Designing a minibinder against chloramphenicol phosphotransferase

The target is chloramphenicol phosphotransferase from Roseimicrobium: MPAILLNGTSSAGKTSIAKAIQKLSPEPFIRIALDDFTEMFRWDAIENAEMRRACHKHSIASLHQSMRLLLSGPFPGVIDHVFEQDSWYVDCLAALADHPVLVVGVRCPLEVVQHREVSRGDRRIGLAAYQLPIVHENRSYDLEVDTSTRSPEECAAEILAAYQVKAAAAAVAAADPLNMLQR

The starting binder has 69 residues: MSSSKNKGPHKILSIEDRARAERAFAAISAGFTPEEKAEGRELLRQAENGELSLEDLSDEWLDIYRRPQ

Here is the predicted structure of the unmutated complex.
């Protein structure tokens, strides 16, 4: 099944957009979030730093493997990701290679993301400022949205319109007898 | 000479990569304790000298960031 891949900093609005996609779409979307995988570990019980790093790497790998499984079924997915490393971006796209994917850059000005970071109250200041120059560097997007100028619902509607075009084009290419013979 | 002093399996960071890593450290360490800043600075020194990869540097800094307060 096809997927929407959201990439942006923590607190950029990706979760709100993903939930709005689920609400606005006529077909059910599976929401597949990086945080759901990292939160499977109880971090305060892991005292060894090397072990915490191993657990974190396992969470990223598990996310990418689980996307393949979940998209093999009859429902599309919306992936809520934060590409803190180039290797995560490359590995994620490799895991999705057999699926039509709309890759979306979710942008938000630093000042707005930092304000949201403080308002959350569950994290130290600094993560968004660290992520911003890394997360979007050298990424190829099908479209970009700015959450400081548009609501989550407005962003979701634009993303869904582009998704439907890409999914329809992929379906036509897969049905073309000439294209099937060239495989 | 000094280029022969590479102490690890990774590239010694260029001037541009050092500047980029310094800016990244300033951002992630904004809320660090003095002890955490010292740890993060030592990790940066290791990456600059090729002792630690940039991916591992990022992992180590984020591990410090995630510590309970």
């Amino acid at each position: 099944m096809p997927a929407i891949l959201l990439n942006g900093t923590s607190s950029a609005g990706k979760t709100s957009i993903a939930k709005a996609i689920q609400k606005l779409s006529p077909e059910p979307f599976i929401r597949i979030a990086l945080d759901d995988f990292t939160e499977m570990f109880r971090w305060d019980a892991i005292e060894n730093a090397e072990m915490r790093r191993a657990c974190h790497k396992h969470s990223i790998a598990s996310l990418h493997q689980s996307m393949r499984l979940l998209l093999s079924g009859p429902f599309p997915g919306v992936i809520d990701h934060v590409f803190e490393q180039d290797s995560w971006y490359v590995d994620c796209l490799a895991a999705l290679a057999d699926h039509p994917v709309l890759v979306v850059g979710v942008r938000c000005p630093l000042e707005v993301v930092q304000h949201r970071e403080v308002s959350r109250g569950d994290r130290r200041i600094g993560l968004a400022a660290y992520q911003l120059p890394i997360v979007h560097e050298n990424r190829s997007y099908d479209l970009e949205v700015d959450t400081s100028t548009r609501s989550p619902e407005e962003c979701a509607a634009e993303i869904l319109a582009a998704y439907q075009v890409k999914a329809a084009a992929a379906a036509v290419a897969a049905a073309d007898p000439l294209n099937m013979l060239q495989r | 000479m000094s280029s022969s002093k590479n102490k690890g399996p990774h590239k010694i960071l260029s001037i541009e990569d050092r500047a980029r890593a310094e800016r990244a450290f300033a951002a992630i360490s904004a809320g660090f304790t003095p002890e955490e800043k010292a740890e993060g600075r030592e990790l940066l020194r290791q990456a600059e000298n090729g002792e630690l990869s940039l991916e591992d540097l990022s992992d180590e800094w984020l591990d410090i960031y995630r510590r309970p307060q």

The site on the target combines a positively charged helix bearing R52, R53 and K57, a polar patch around E84 and Q85, and a stretch where R124 adjoins the more hydrophobic I125, L127 and Y130. The binder meets it mainly through helices 1 and 3.

All structures and binding outcomes here are computed predictions, untested by experiment. Each mutant is made from the best design so far, the incumbent, and compared with it. Swapped residues are the binder's, and the partners they touch are the target's.

1. Q: In helix 3, S58 hydrogen-bonds to target Y130, while Y65 hydrogen-bonds to R124 and rests against R124 and L127. What does S58R/Y65R do? A: Predicted binding is far weaker, with no reliable pose. Added positive charge may suit this arginine-rich site poorly, though neither swap is isolated.

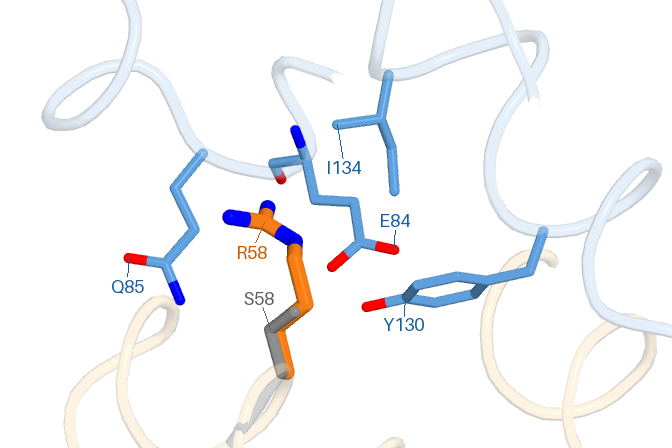
S58R overlaid on the earlier pose near target Q85 and Y130, with the old side chain gray, the new one orange and target residues blue. These views use one predicted model apiece and draw its polar contacts as dashes; the text follows the consensus of the predictions, so the two can differ.

2. Q: Also in helix 3, E60 forms a salt bridge with target R53, and L62 lies against Y130. How does E60Q/L62W fare? A: The modelled interface deteriorates sharply, and the binder's placement becomes uncertain. Tryptophan's bulk, the lost charge or both could be responsible.

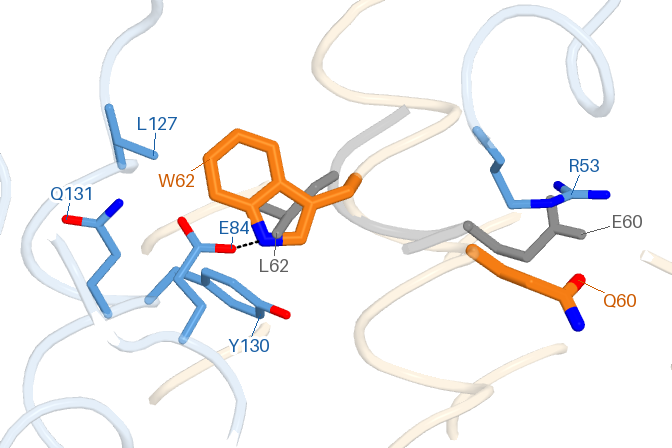
E60Q/L62W with target R53, E84, L127 and Y130.

3. Q: G31, in the loop after helix 1, hydrogen-bonds through its backbone to target R124, and R67 in the tail sits near the like-charged R52. What follows from G31S/R67H? A: Predicted binding is stronger, and this mutant becomes the incumbent. S31 keeps the backbone bond and adds a hydrogen bond to the backbone of target I125, while H67 settles against W43 and R52. Both the extra bond and reduced repulsion plausibly help.

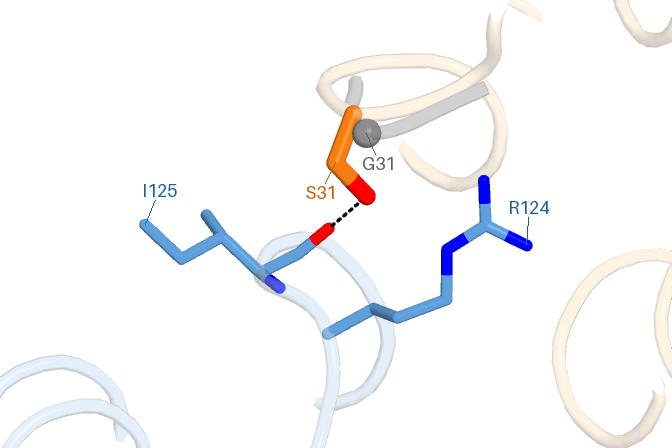
G31S with target R124 and I125.

4. Q: In the incumbent's helix 3, D56 pairs with target R53 and K57, and Y65 contacts R124 and L127. What about D56N/Y65V? A: The pair is predicted to weaken binding greatly. No dependable pose emerges, perhaps because asparagine lacks the charge for salt bridges and valine lacks tyrosine's reach and hydroxyl.

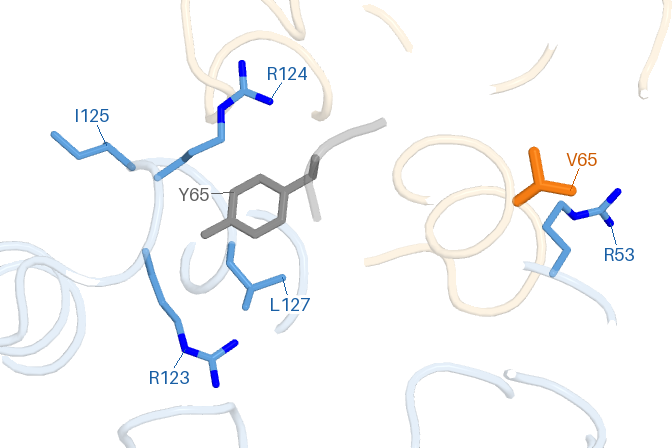
Y65V overlaid on the earlier pose near target R124, I125 and L127.

5. Q: S58 hydrogen-bonds to target Y130, and D63, further along helix 3, forms a salt bridge with R52. How does S58N/D63E compare? A: Predicted binding is weaker. Both interactions survive and gain some packing, but binder D56 loses its salt bridge to target K57. That loss may matter, since the local contacts do not explain the decline.

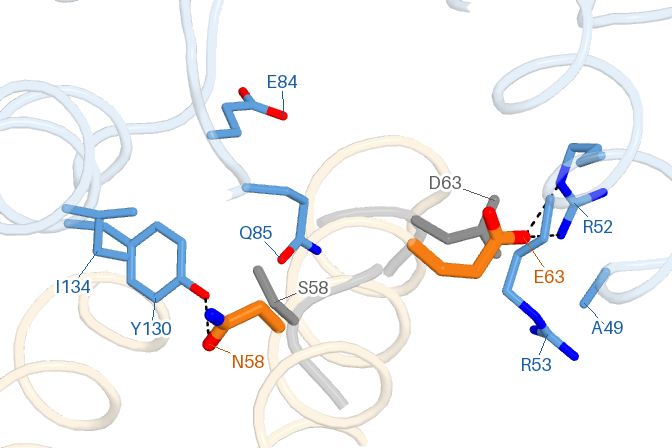
S58N/D63E with target A49, R52, R53 and Y130.

6. Q: E55 in helix 3 hydrogen-bonds to target Q85 and S87, and L62 touches Y130. What happens with E55Q/L62A? A: The modelled interface deteriorates severely, leaving no trustworthy arrangement. Alanine may leave a gap beside target Y130, although the effect of E55Q cannot be separated out.

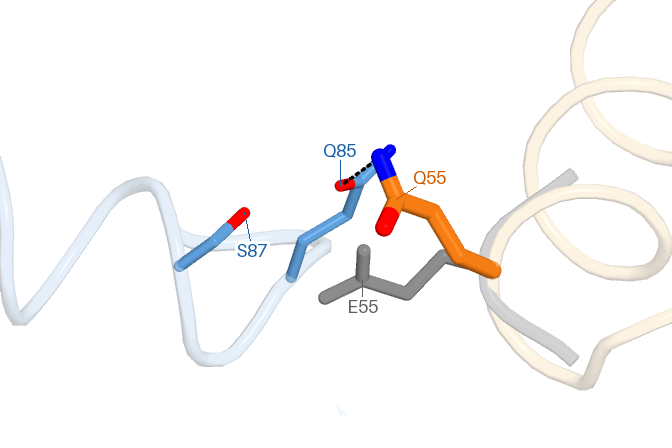
E55Q with target Q85 and S87.

7. Q: A24 in helix 1 touches target Y130, and D63 pairs with R52. What is the effect of A24G/D63E? A: Predicted binding is much weaker. The binder cannot be placed with confidence, so there are no contacts to explain why two modest swaps cost so much.

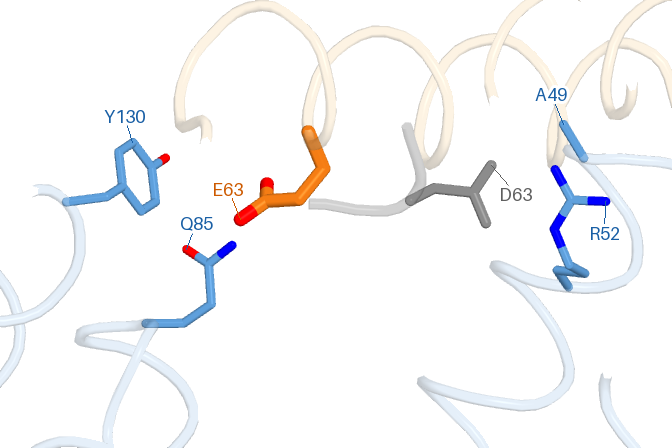
D63E overlaid on the earlier pose near target A49 and R52.

8. Q: Loop residue F32 leans on target R124, and L62 on Y130. Where does F32I/L62F lead? A: It is predicted to weaken binding substantially, and the pose is unresolved. Both swaps remain hydrophobic, which suggests that shape matters at one or both positions.

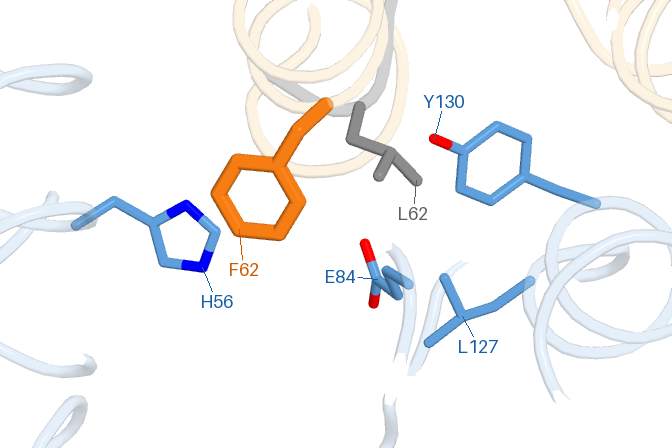
L62F with target H56, E84, L127 and Y130.

9. Q: A27 in helix 1 sits against target A129 and Y130, and L62 also meets Y130. What does A27H/L62W bring? A: The modelled interface deteriorates markedly, with no convincing fit. Larger side chains may crowd target Y130, and both mutants containing L62W have now fared poorly.

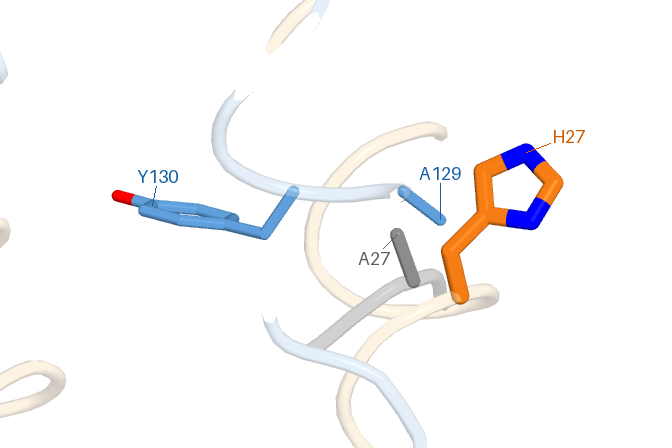
A27H overlaid on the earlier pose beside target A129 and Y130.

10. Q: R20 in helix 1 forms a salt bridge with target E137, while E55 bonds to Q85 and S87. How does R20K/E55D do? A: Predicted binding is essentially unchanged, and the incumbent stays. K20 only grazes target E137, and D55 touches Q85 but loses the hydrogen bonds. Those polar interactions therefore seem dispensable here.

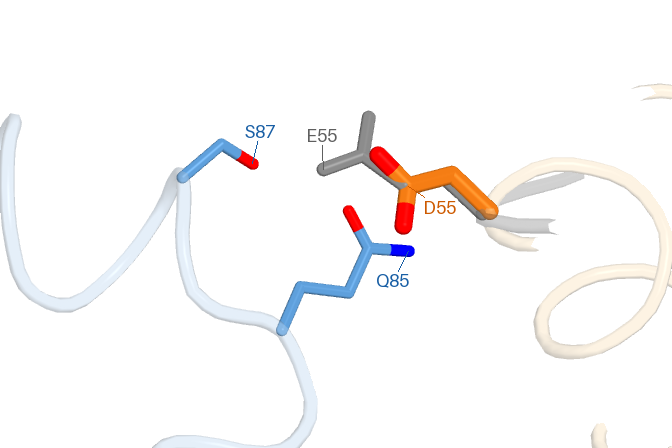
E55D with target Q85 and S87.

11. Q: With E60 paired to target R53 and L62 resting on Y130, what comes of E60Q/L62F? A: Predicted binding is far weaker. Q60 touches target R53 without a salt bridge, and F62 reaches E84, L127 and Y130, while binder I28 loses contact with target L127. The ring may disturb neighbouring packing, though the lost charge could also contribute.

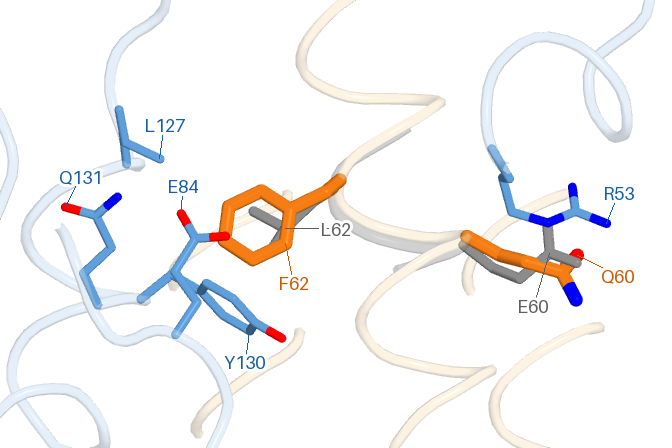
E60Q/L62F with target R53, E84, L127 and Y130.

12. Q: R20 and E60 form salt bridges with target E137 and R53, respectively. What does R20K/E60D do? A: The modelled interface deteriorates greatly, and no credible pose remains. Because R20K is tolerated in mutant 10, suspicion falls on E60D, whose shorter side chain may meet target R53 poorly despite keeping its charge.

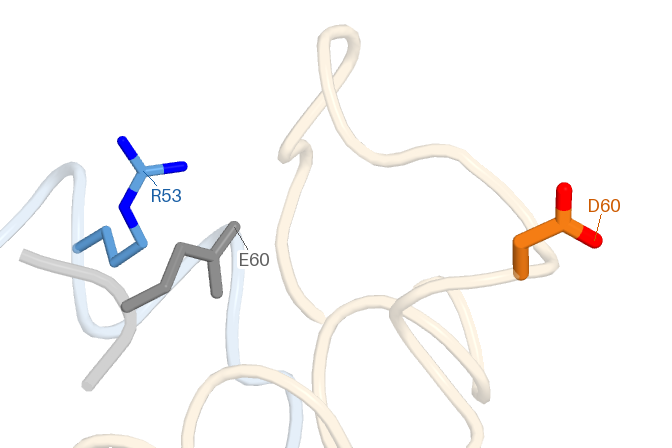
E60D overlaid on the earlier pose beside target R53.

13. Q: E55 and its helix 3 neighbour D59 both hydrogen-bond to target Q85, and E55 also bonds to S87. What about E55K/D59E? A: This mutant is predicted to weaken binding. E59 keeps its bond and gains a salt bridge to target R53, but K55 merely touches Q85, and binder D56 loses its bridge to target K57. Since mutant 10 tolerates losing the bonds at 55, the charge reversal or the rearranged salt bridges are likelier causes.

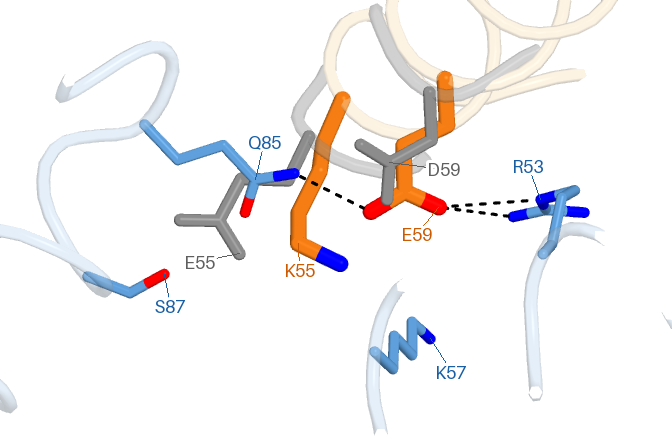
E55K/D59E with target R53, K57, Q85 and S87.

14. Q: E55 contacts target Q85 and S87, and the backbone of I64, late in helix 3, hydrogen-bonds to R124. How does E55D/I64V turn out? A: Predicted binding is much weaker, with the binder's position in doubt. E55D is tolerated in mutant 10, which points toward I64V. Valine is smaller and less favorable in helices, so it might unsettle the backbone that meets target R124.

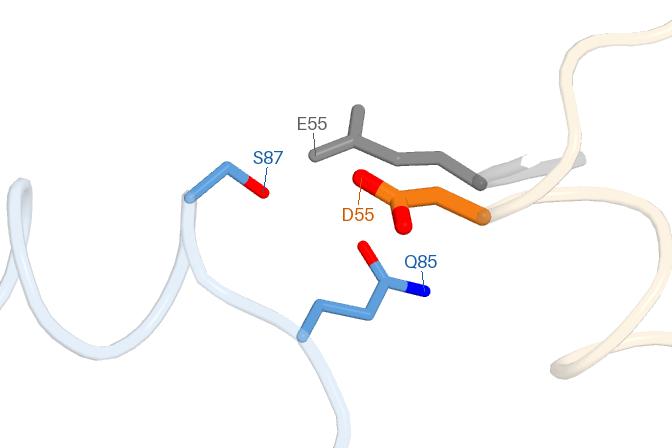
E55D beside target Q85 and S87.

15. Q: A24 touches target Y130, and E60 pairs with R53. What results from A24G/E60H? A: The modelled interface improves, and both swaps are carried forward. G24 hardly reaches target Y130, while H60 lies against R53 and hydrogen-bonds to it. Binder D59 trades its bond to target Q85 for contact with R53. A salt bridge from position 60 thus appears unnecessary, and histidine may fit better, though neither swap is tested alone.

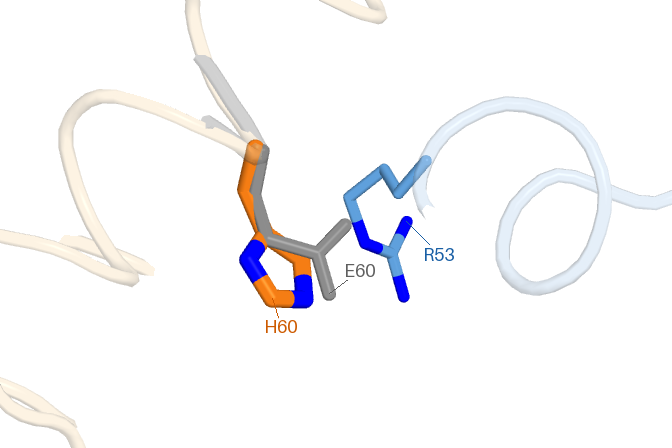
E60H with target R53.

16. Q: D63 touches target R52 and R53, forming a salt bridge with the former, and H67 rests on W43 and R52. What does D63E/H67R do? A: It is predicted to strengthen binding and becomes the incumbent. E63 keeps those contacts and also reaches target A49, while R67 again faces the like-charged R52. Binder D59 gains a salt bridge to target R53, and binder R66 and P68 gain contact with target H56 and D44, although binder F32 leaves target R124. These gains may outweigh the repulsion. Given mutants 5 and 7, any benefit of D63E seems to depend on the residues accompanying it.

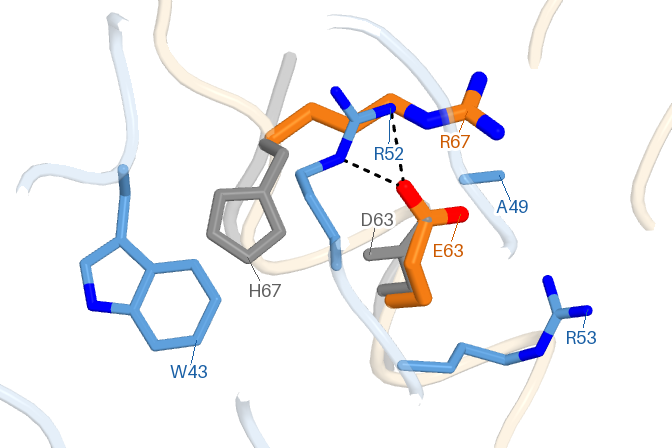
D63E/H67R with target W43, A49, R52 and R53.

17. Q: R20 pairs with target E137, and L62 now touches E84 as well as Y130. How does R20Q/L62P fare? A: The modelled interface deteriorates drastically, yielding no reliable pose. Proline probably disrupts helix 3, a likelier cause than losing a salt bridge that mutant 10 does without.

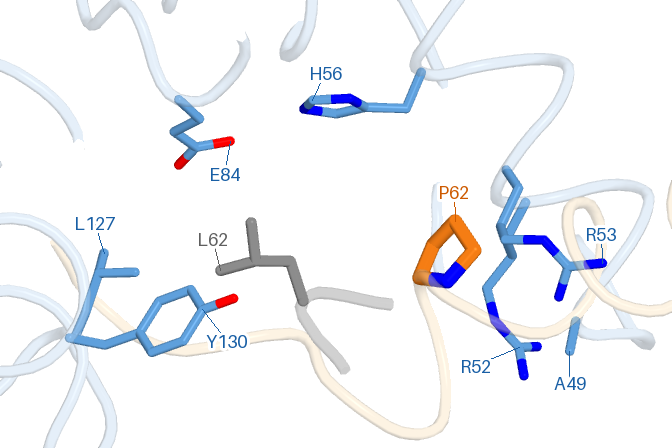
L62P overlaid on the earlier pose near target E84, L127 and Y130.

18. Q: E63 forms a salt bridge with target R52, and Y65 engages R124 and L127. What follows from E63L/Y65R? A: Predicted binding is far weaker, and the placement is uncertain. Leucine cannot form the salt bridge, and arginine would bring positive charge close to target R124, so either swap could be responsible.

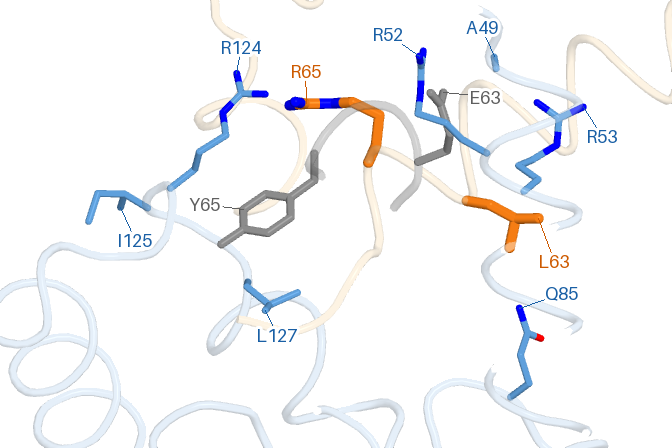
E63L/Y65R overlaid on the earlier pose near target R52, R124 and L127.

The best design is mutant 16, which differs from the start by A24G/G31S/E60H/D63E, position 67 having returned to arginine. Its interface is modelled with confidence, and its predicted binding is far stronger than the starting binder's.

Its sequence is: MSSSKNKGPHKILSIEDRARAERGFAAISASFTPEEKAEGRELLRQAENGELSLEDLSDHWLEIYRRPQ

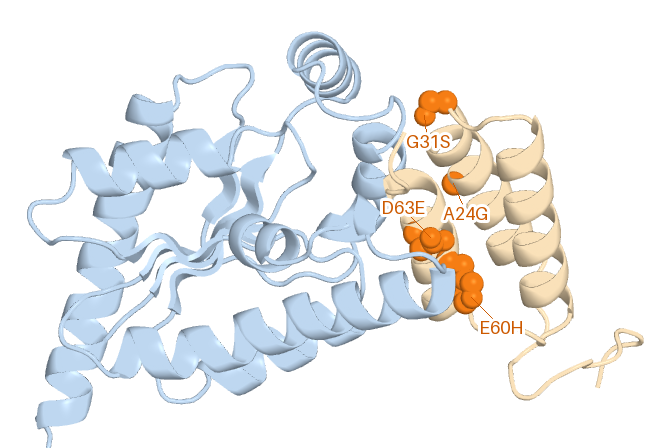
The final complex, with the target pale blue, the binder pale orange and side chains that differ from the start as orange spheres.

Around target L127 and Y130, the predictions favor close hydrophobic packing from binder A27, I28, W61 and L62, with a hydrogen bond from S58. At target R124 and I125, they favor a small polar serine at binder position 31, the acidic E36, the backbone of I64 and a tyrosine at 65. Facing the target's positive helix, they favor acidic D59 and E63 alongside a hydrogen-bonding H60, while binder R66 pairs with target E84.

The predictions argue most consistently against replacing binder L62 or Y65. Every such mutant fares far worse, although each carries a second swap. Shortening to aspartate at 60 or valine at 64 also looks unfavorable, as does proline within helix 3, whereas positions 20 and 55 appear able to accept swaps that preserve their charge.